Designing a minibinder for an HTH cro/C1-type domain-containing protein

Much of this site on an HTH cro/C1-type domain-containing protein consists of loops and short strands, rich in glycine, alanine and proline and dotted with aromatic and charged residues. The chemical problem is to hold such a surface while compensating for the water stripped from its polar groups.

Target sequence: MCVVSLNTACTISGMDEWIKAIRAELARQNITQDQLAERLGYTQGAVGHWLNGRREPKLADINRMLNELGLPGLSIGGGNVEPANISPAQAPDTYPYPVISSVVAGNWAEAEEPWPLGEADEFEYSSYRGAGLCFWLLVKGDSMTAPFGDSFPDGTLVLVDTGLEALPGRLVVAKRVQDNEATFKQLVSDAGQLFLKPLNPAYQMLPIDQETKFIGVIRESRRRYY

Starting minibinder, 94 residues: HHRRLRIRLRIRVQFDDDRARIELEYGGFEIEVDVEKRRRRGERVYRIEIEVEFRGQRRRLNFVVRRRNRVPIYFPFRGGQAIYIELDLPVERD

Backbone model:
Amino acid sequence: MCVVSLNTACTISGMDEWIKAIRAELARQNITQDQLAERLGYTQGAVGHWLNGRREPKLADINRMLNELGLPGLSIGGGNVEPANISPAQAPDTYPYPVISSVVAGNWAEAEEPWPLGEADEFEYSSYRGAGLCFWLLVKGDSMTAPFGDSFPDGTLVLVDTGLEALPGRLVVAKRVQDNEATFKQLVSDAGQLFLKPLNPAYQMLPIDQETKFIGVIRESRRRYY
Amino acid sequence: HHRRLRIRLRIRVQFDDDRARIELEYGGFEIEVDVEKRRRRGERVYRIEIEVEFRGQRRRLNFVVRRRNRVPIYFPFRGGQAIYIELDLPVERD
Repeated sequence: MCVVSLNTACTISGMDEWIKAIRAELARQNITQDQLAERLGYTQGAVGHWLNGRREPKLADINRMLNELGLPGLSIGGGNVEPANISPAQAPDTYPYPVISSVVAGNWAEAEEPWPLGEADEFEYSSYRGAGLCFWLLVKGDSMTAPFGDSFPDGTLVLVDTGLEALPGRLVVAKRVQDNEATFKQLVSDAGQLFLKPLNPAYQMLPIDQETKFIGVIRESRRRYY
Repeated sequence: HHRRLRIRLRIRVQFDDDRARIELEYGGFEIEVDVEKRRRRGERVYRIEIEVEFRGQRRRLNFVVRRRNRVPIYFPFRGGQAIYIELDLPVERD
């Protein structure tokens, strides 16, 4: 059994935190995978197949291995759920993020709780793993349409990461108290004052006050052509 | 910005009438899921609330989906930590 080669492939494509935890604890306790299988009443080789990613165990089996090694497992605190209804998921290559309007984004900025996403019935995928929760904003109008450089015409989707810090120079989504919607602009600084700058020179910069809420920072843009 | 997926869970949702509530603790993450069947313009939808807490950081999502029986959700946390939750919802006929 070529453990080093299999471990390298599993690390790149399918590594799970429970696999790492079990492997580390087996090594620390000097227990083999087959000894663990024997302790738990599994067939010889079963633990090896699970830890190498050749077979996917049920969550109950993962918990039995964790508990046998003295590691914390899954606890069901309540509700209408049975352990058989919970299993490991396969990590996707891309993640769906909801597509929302500037009105919806503005409502989130004014909500008491930090990040109610509201209702979303359309999703777009990205391989980007956000620093915070992410969503796609549908660009409306031409205030971010520019003749040169970066340009975000009407109908562009921009991926907003709510965990990134709004800093001068970055493309941001913000909600000003006086506006009914969130706005997508470039954050700029001039003489110590912050402004929301449209990339379309036909539009005026918007001043920022202390009650302006930054929603997030643009990470991607996407347009589909026919 | 690299994040490690600490936990990857698939949860098959079981309803009691129009409601499903799930409370889990795994790998130091406290996970609360509440799913409610609703009708919107005569169409069956699911209202989903998910709250995940890890080391004093709380992430809360509240959204509605339709025409989906599998809802993938990515939860990032500070310190390069993240989890992935996949809700498996029953397919409803109109």

Every structure and outcome here is a computed prediction, untested at the bench. Each variant carries substitutions in the binder and is compared with the working design, the best one so far.

Problem: Is the Val64 to Ile variant predicted to improve on the starting design?

Solution: No, the two are roughly equal. Val64, on the binder's fifth strand, rests against target Glu119, while the larger Ile only grazes target residues 118 to 120. The extra carbon seems to find nothing useful to do, and Val stays.

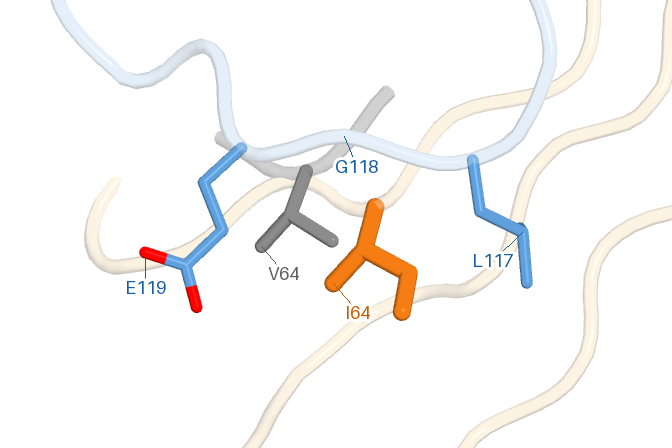
Val64 to Ile beside target Leu117, Gly118 and Glu119, with the old side chain gray, the new one orange and target residues blue. Here and below, any dashes link polar atoms that lie close in one sampled model; the description keeps to bonds found in a majority of the models.

Problem: True or false: combining Arg4 to Trp, Arg19 to Tyr, Arg59 to Met and Pro72 to Trp changes predicted binding very little.

Solution: False; predicted binding deteriorates. In the working design, Pro72 sits against target Pro96, Arg4 lies near the like charge of target Lys20, and the other two arginines make only glancing contact. The variant cannot be placed reliably, so no single substitution can be blamed. All are dropped.

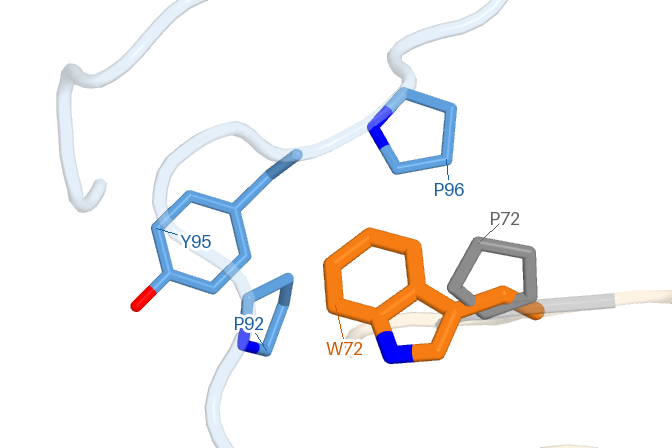
Pro72 to Trp, with target Pro92, Tyr95 and Pro96.

Problem: Does Ile11 to Asn damage the interface?

Solution: Yes, binding is expected to suffer. Ile11, on the first strand, only brushes target Asn85, yet the variant has no dependable bound arrangement. A polar side chain here may unsettle the binder's own strand. Ile stays.

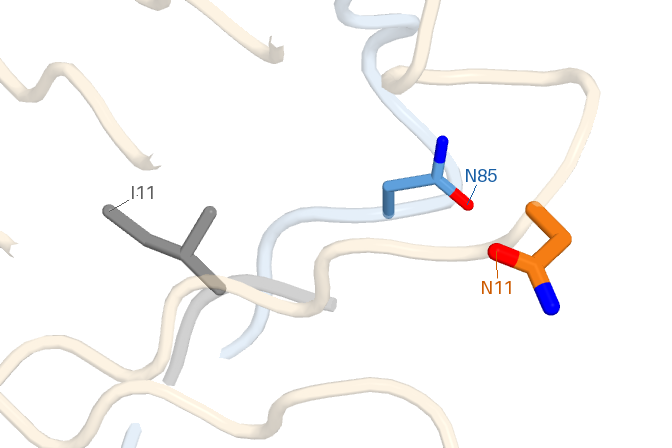
Ile11 to Asn near target Asn85, with the variant laid onto the earlier pose.

Problem: Is Arg19 to Leu predicted to be an improvement?

Solution: No, it comes out about even. Either side chain at this second-strand position scarcely reaches target Asn80. Small gains elsewhere, including a salt bridge from binder Arg66 to target Glu119, bring no clear benefit, so Arg stays.

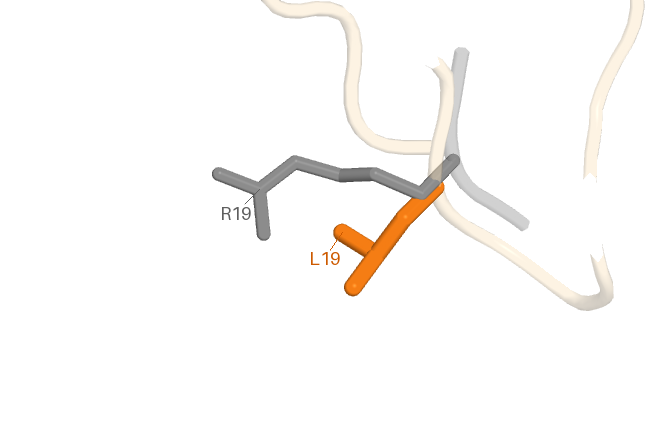
Arg19 to Leu, with no target residue close enough to draw.

Problem: True or false: Leu61 to Phe makes little difference to modelled binding.

Solution: True. Leu61, on the fifth strand, lies against target Leu117 and Leu133, whereas Phe makes no lasting contact. That hydrophobic packing appears dispensable, but with nothing gained the working design keeps Leu.

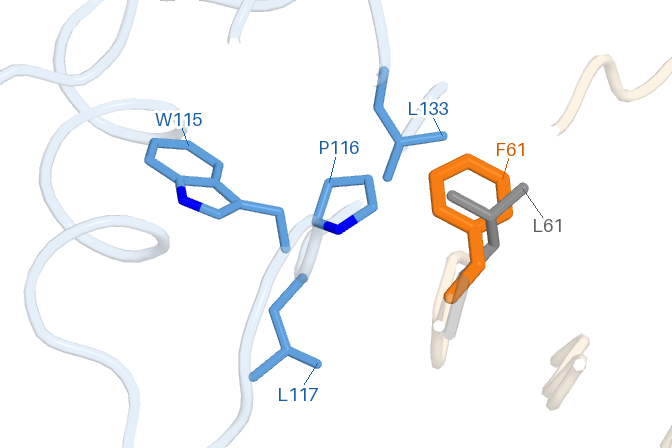
Leu61 to Phe, with target Trp115, Pro116, Leu117 and Leu133.

Problem: Does Arg10 to Met harm the interface?

Solution: No, it is predicted to benefit binding. Met keeps this first-strand position's backbone hydrogen bond to target Ser87 but gives up the packing against target Ala89. The binder shifts: its Tyr26 meets target Pro88, its Arg60 pairs backbones with target Trp115, and its Arg40 loses a salt bridge to target Glu119. The benefit may come from this repositioning, since Met adds no contact itself. Met10 joins the working design.

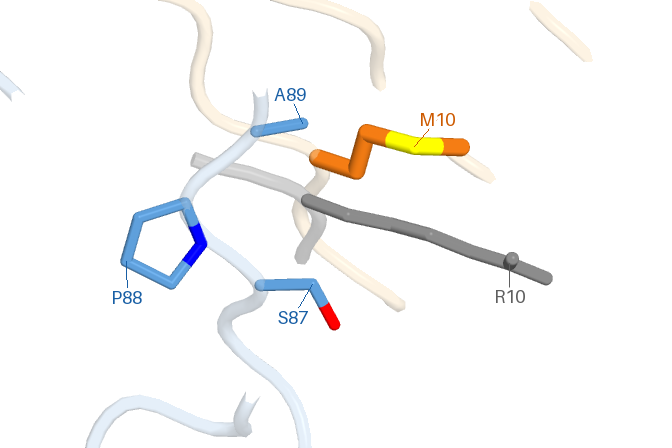
Arg10 to Met, with target Ser87, Pro88 and Ala89.

Problem: Is a variant with Leu9 to Met, Glu49 to Thr, Asn62 to Gln and Tyr74 to Leu predicted to do better?

Solution: No, it is a large step backward. Beforehand, binder Leu9 touches target Pro88, Glu49 grazes target Pro114, Asn62 pairs backbones with target Trp115 and Leu117, and Tyr74 leans on target Tyr95 and Tyr97. Afterward, no convincing complex emerges. Disturbing several patches at once may be too much, and the set is discarded.

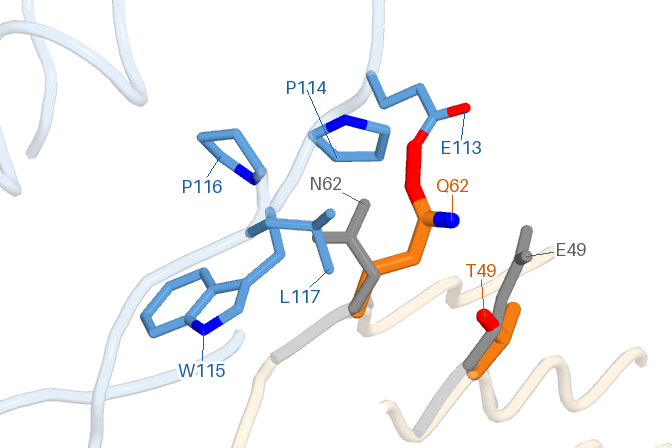
Asn62 to Gln and Glu49 to Thr, with target Glu113 through Leu117.

Problem: True or false: Leu9 to Tyr leaves predicted binding nearly unchanged.

Solution: False; predicted binding deteriorates sharply. Leu9 fits against target Pro88, and with Tyr the binder has no reliable placement. The spot probably cannot accommodate a bulky ring with a polar tip. Leu stays.

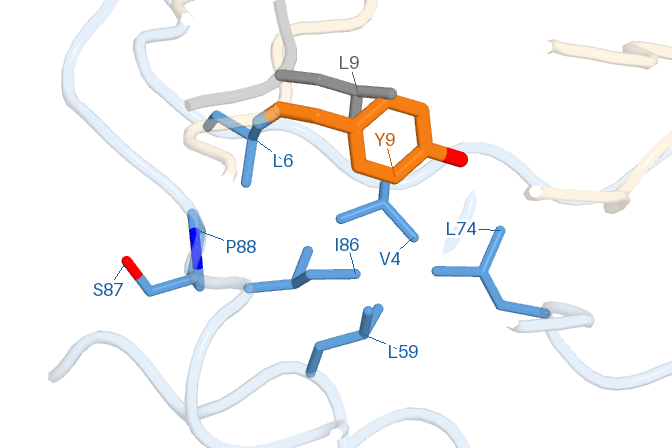
Leu9 to Tyr, with nearby target residues including Leu74, Ile86 and Pro88.

Problem: Do Arg6 to Lys, Glu25 to Lys, Glu49 to Asp and Phe63 to Leu together damage the interface?

Solution: Yes, modelled binding suffers. Binder Lys6 forms a salt bridge with target Glu17, Lys25 retains the backbone bond to target Ser75, and Asp49 makes no steady contact. Binder position 63 trades target Leu117 and Ala120 for Phe123. The pose also shifts, undoing the contacts with target Pro88 and Trp115 that arrived with Met10. Those losses may outweigh the new charge pairing, and nothing is kept.

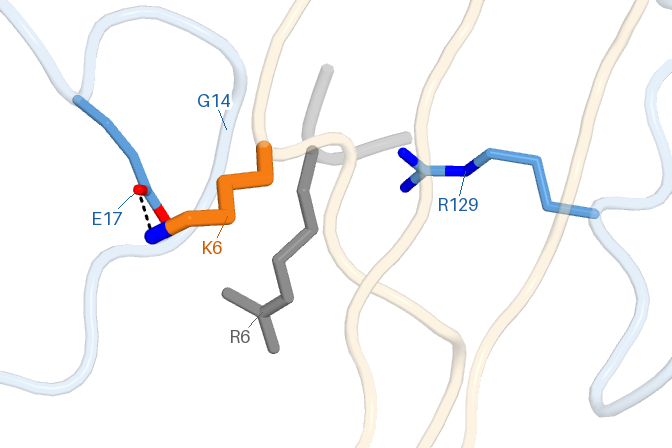
Arg6 to Lys, with target Gly14, Glu17 and Arg129.

Problem: Are Arg6 to Phe, Leu9 to Ala, Tyr74 to Phe and Ala82 to Asp together predicted to improve the working design?

Solution: Yes, by a large margin. Where binder Arg6 sits near the like charge of target Arg129, Phe6 lies along target Ala89 through Pro92. Binder Asp82, on the seventh strand, gives that arginine a salt bridge that Ala cannot, while Phe74 contacts it as well as target Tyr95 and Tyr97.

The first strand also slides by two residues. Binder Phe6, Arg8 and Met10 now pair backbones with target Ala89, Ser87 and Asn85, respectively, and the small Ala9 rests on target Ile86. Better charge matching and the new alignment plausibly both help, though no substitution can take sole credit. All four carry forward.

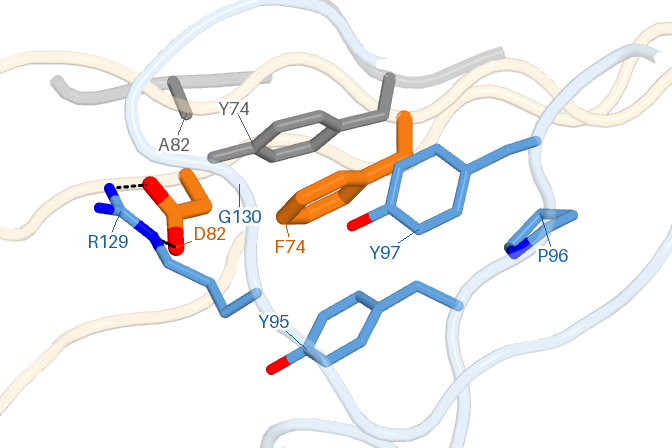
Tyr74 to Phe and Ala82 to Asp, with target Tyr95, Pro96, Tyr97, Arg129 and Gly130.

Problem: True or false: changing Met10 back to Arg has little effect on computed binding.

Solution: True. Both residues make the same backbone hydrogen bond with target Asn85. Methionine's earlier advantage seems to depend on its surroundings, which differ now that the strand has slid. Met stays.

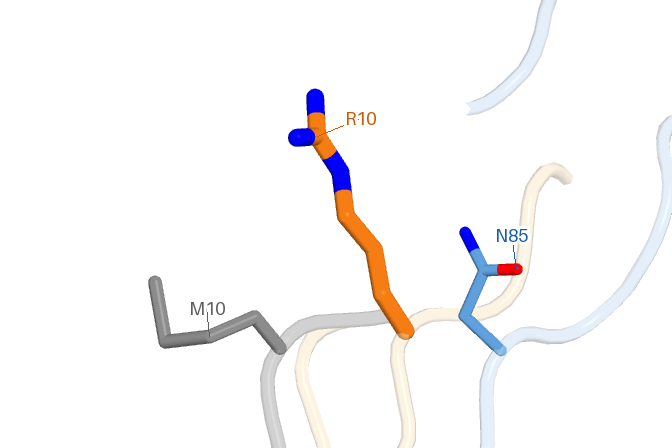
Met10 to Arg beside target Asn85.

Problem: Does Ile73 to Leu hurt the interface?

Solution: No, binding is predicted to benefit. Ile73, on the sixth strand, touches target Phe123, while Leu has no consistent target contact. Binder Leu61 also parts from target Leu117 and Leu133. These contacts do not explain the gain. Leu73 enters the working design.

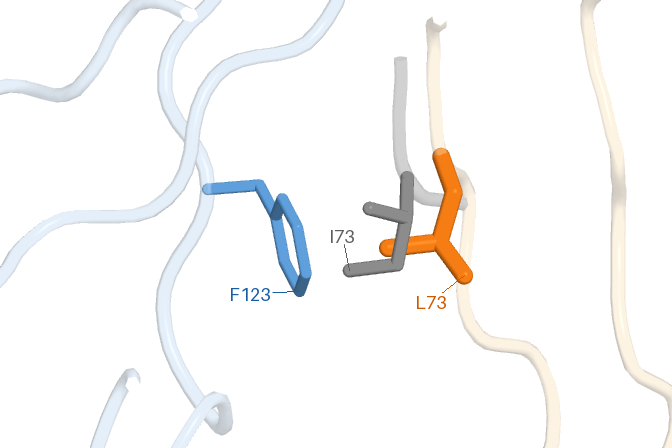
Ile73 to Leu near target Phe123.

Problem: Is Glu23 to Ile expected to improve binding?

Solution: No, the prediction is roughly level. Glu23, on the second strand, lies against target Leu59; in a shifted pose, Ile merely skims target Ile76. The more hydrophobic side chain apparently finds little to bury against, and Glu stays.

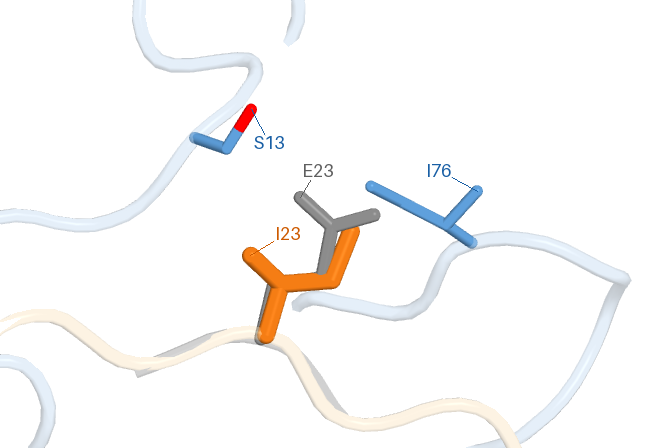
Glu23 to Ile, with target Ser13 and Ile76 and the old binder laid onto the new pose.

Problem: True or false: Asp16 to Gln hardly alters predicted binding.

Solution: True. Asp16, in a binder loop, touches target Thr8. Gln loses that contact as the pose shifts, suggesting that it contributes little. Asp stays.

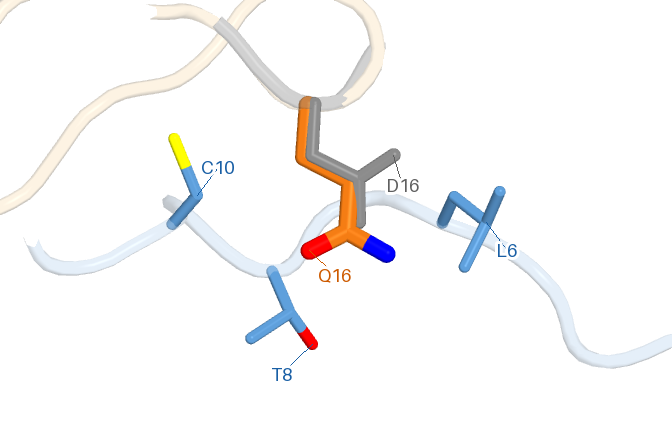
Asp16 to Gln, with target Leu6, Thr8 and Cys10 and the old binder laid onto the new pose.

Problem: Do Phe6 to Leu, Ala9 to Pro, Asp16 to Glu and Leu61 to Phe together damage the interface?

Solution: Yes, predicted binding suffers badly. Binder Leu6 keeps only target Pro92, Pro9 and Glu16 lose steady contact, and position 61 moves from target Trp115 to Pro98 and Leu133. The first strand's backbone bonds to target Asn85, Ser87 and Ala89 all disappear. Proline, which lacks an amide hydrogen and fits strands poorly, is a plausible culprit, but it is not tested alone. The variant is dropped.

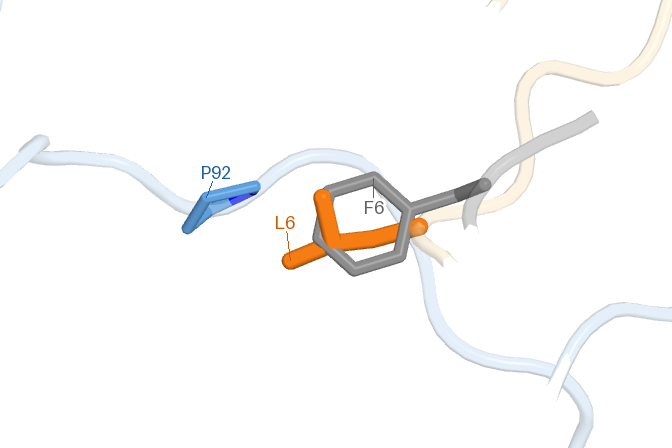
Phe6 to Leu near target Pro92, with the old binder laid onto the new pose.

The best design overall carries Arg6 to Phe, Leu9 to Ala, Arg10 to Met, Ile73 to Leu, Tyr74 to Phe and Ala82 to Asp. It is predicted to bind far better than the start, and its interface is modelled with confidence.

Final sequence: HHRRLFIRAMIRVQFDDDRARIELEYGGFEIEVDVEKRRRRGERVYRIEIEVEFRGQRRRLNFVVRRRNRVPLFFPFRGGQDIYIELDLPVERD

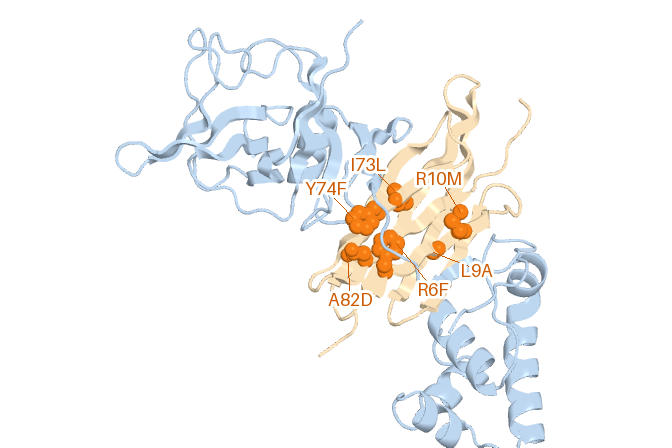
The whole final complex, with the target pale blue, the binder pale orange and side chains that differ from the start as orange spheres.

The predictions favor a binder that pairs backbones with two stretches of this target. Binder positions 6, 8 and 10 follow target Ala89 to Asn85, while positions 60, 62 and 64 follow target Trp115 to Ala120. Around them, the favored combination has an aromatic ring at binder position 6 and a small residue at 9, with Tyr26 and Phe63 supplying further packing. Target Arg129 is met by an aromatic residue at binder position 74 and an acid at 82. Leu is preferred to Ile at 73, for reasons that remain unclear.

The predictions argue against Tyr at binder position 9 and Asn at 11, at least in the earlier strand alignment. Less certainly, because these changes come in groups, they discourage proline in the first strand and replacing the rings at 6, 63 or 74 with Leu. The single substitutions tried at 16, 19, 23, 61 and 64 make little difference, so preserving the backbone pairing appears to matter more than adding hydrophobic bulk.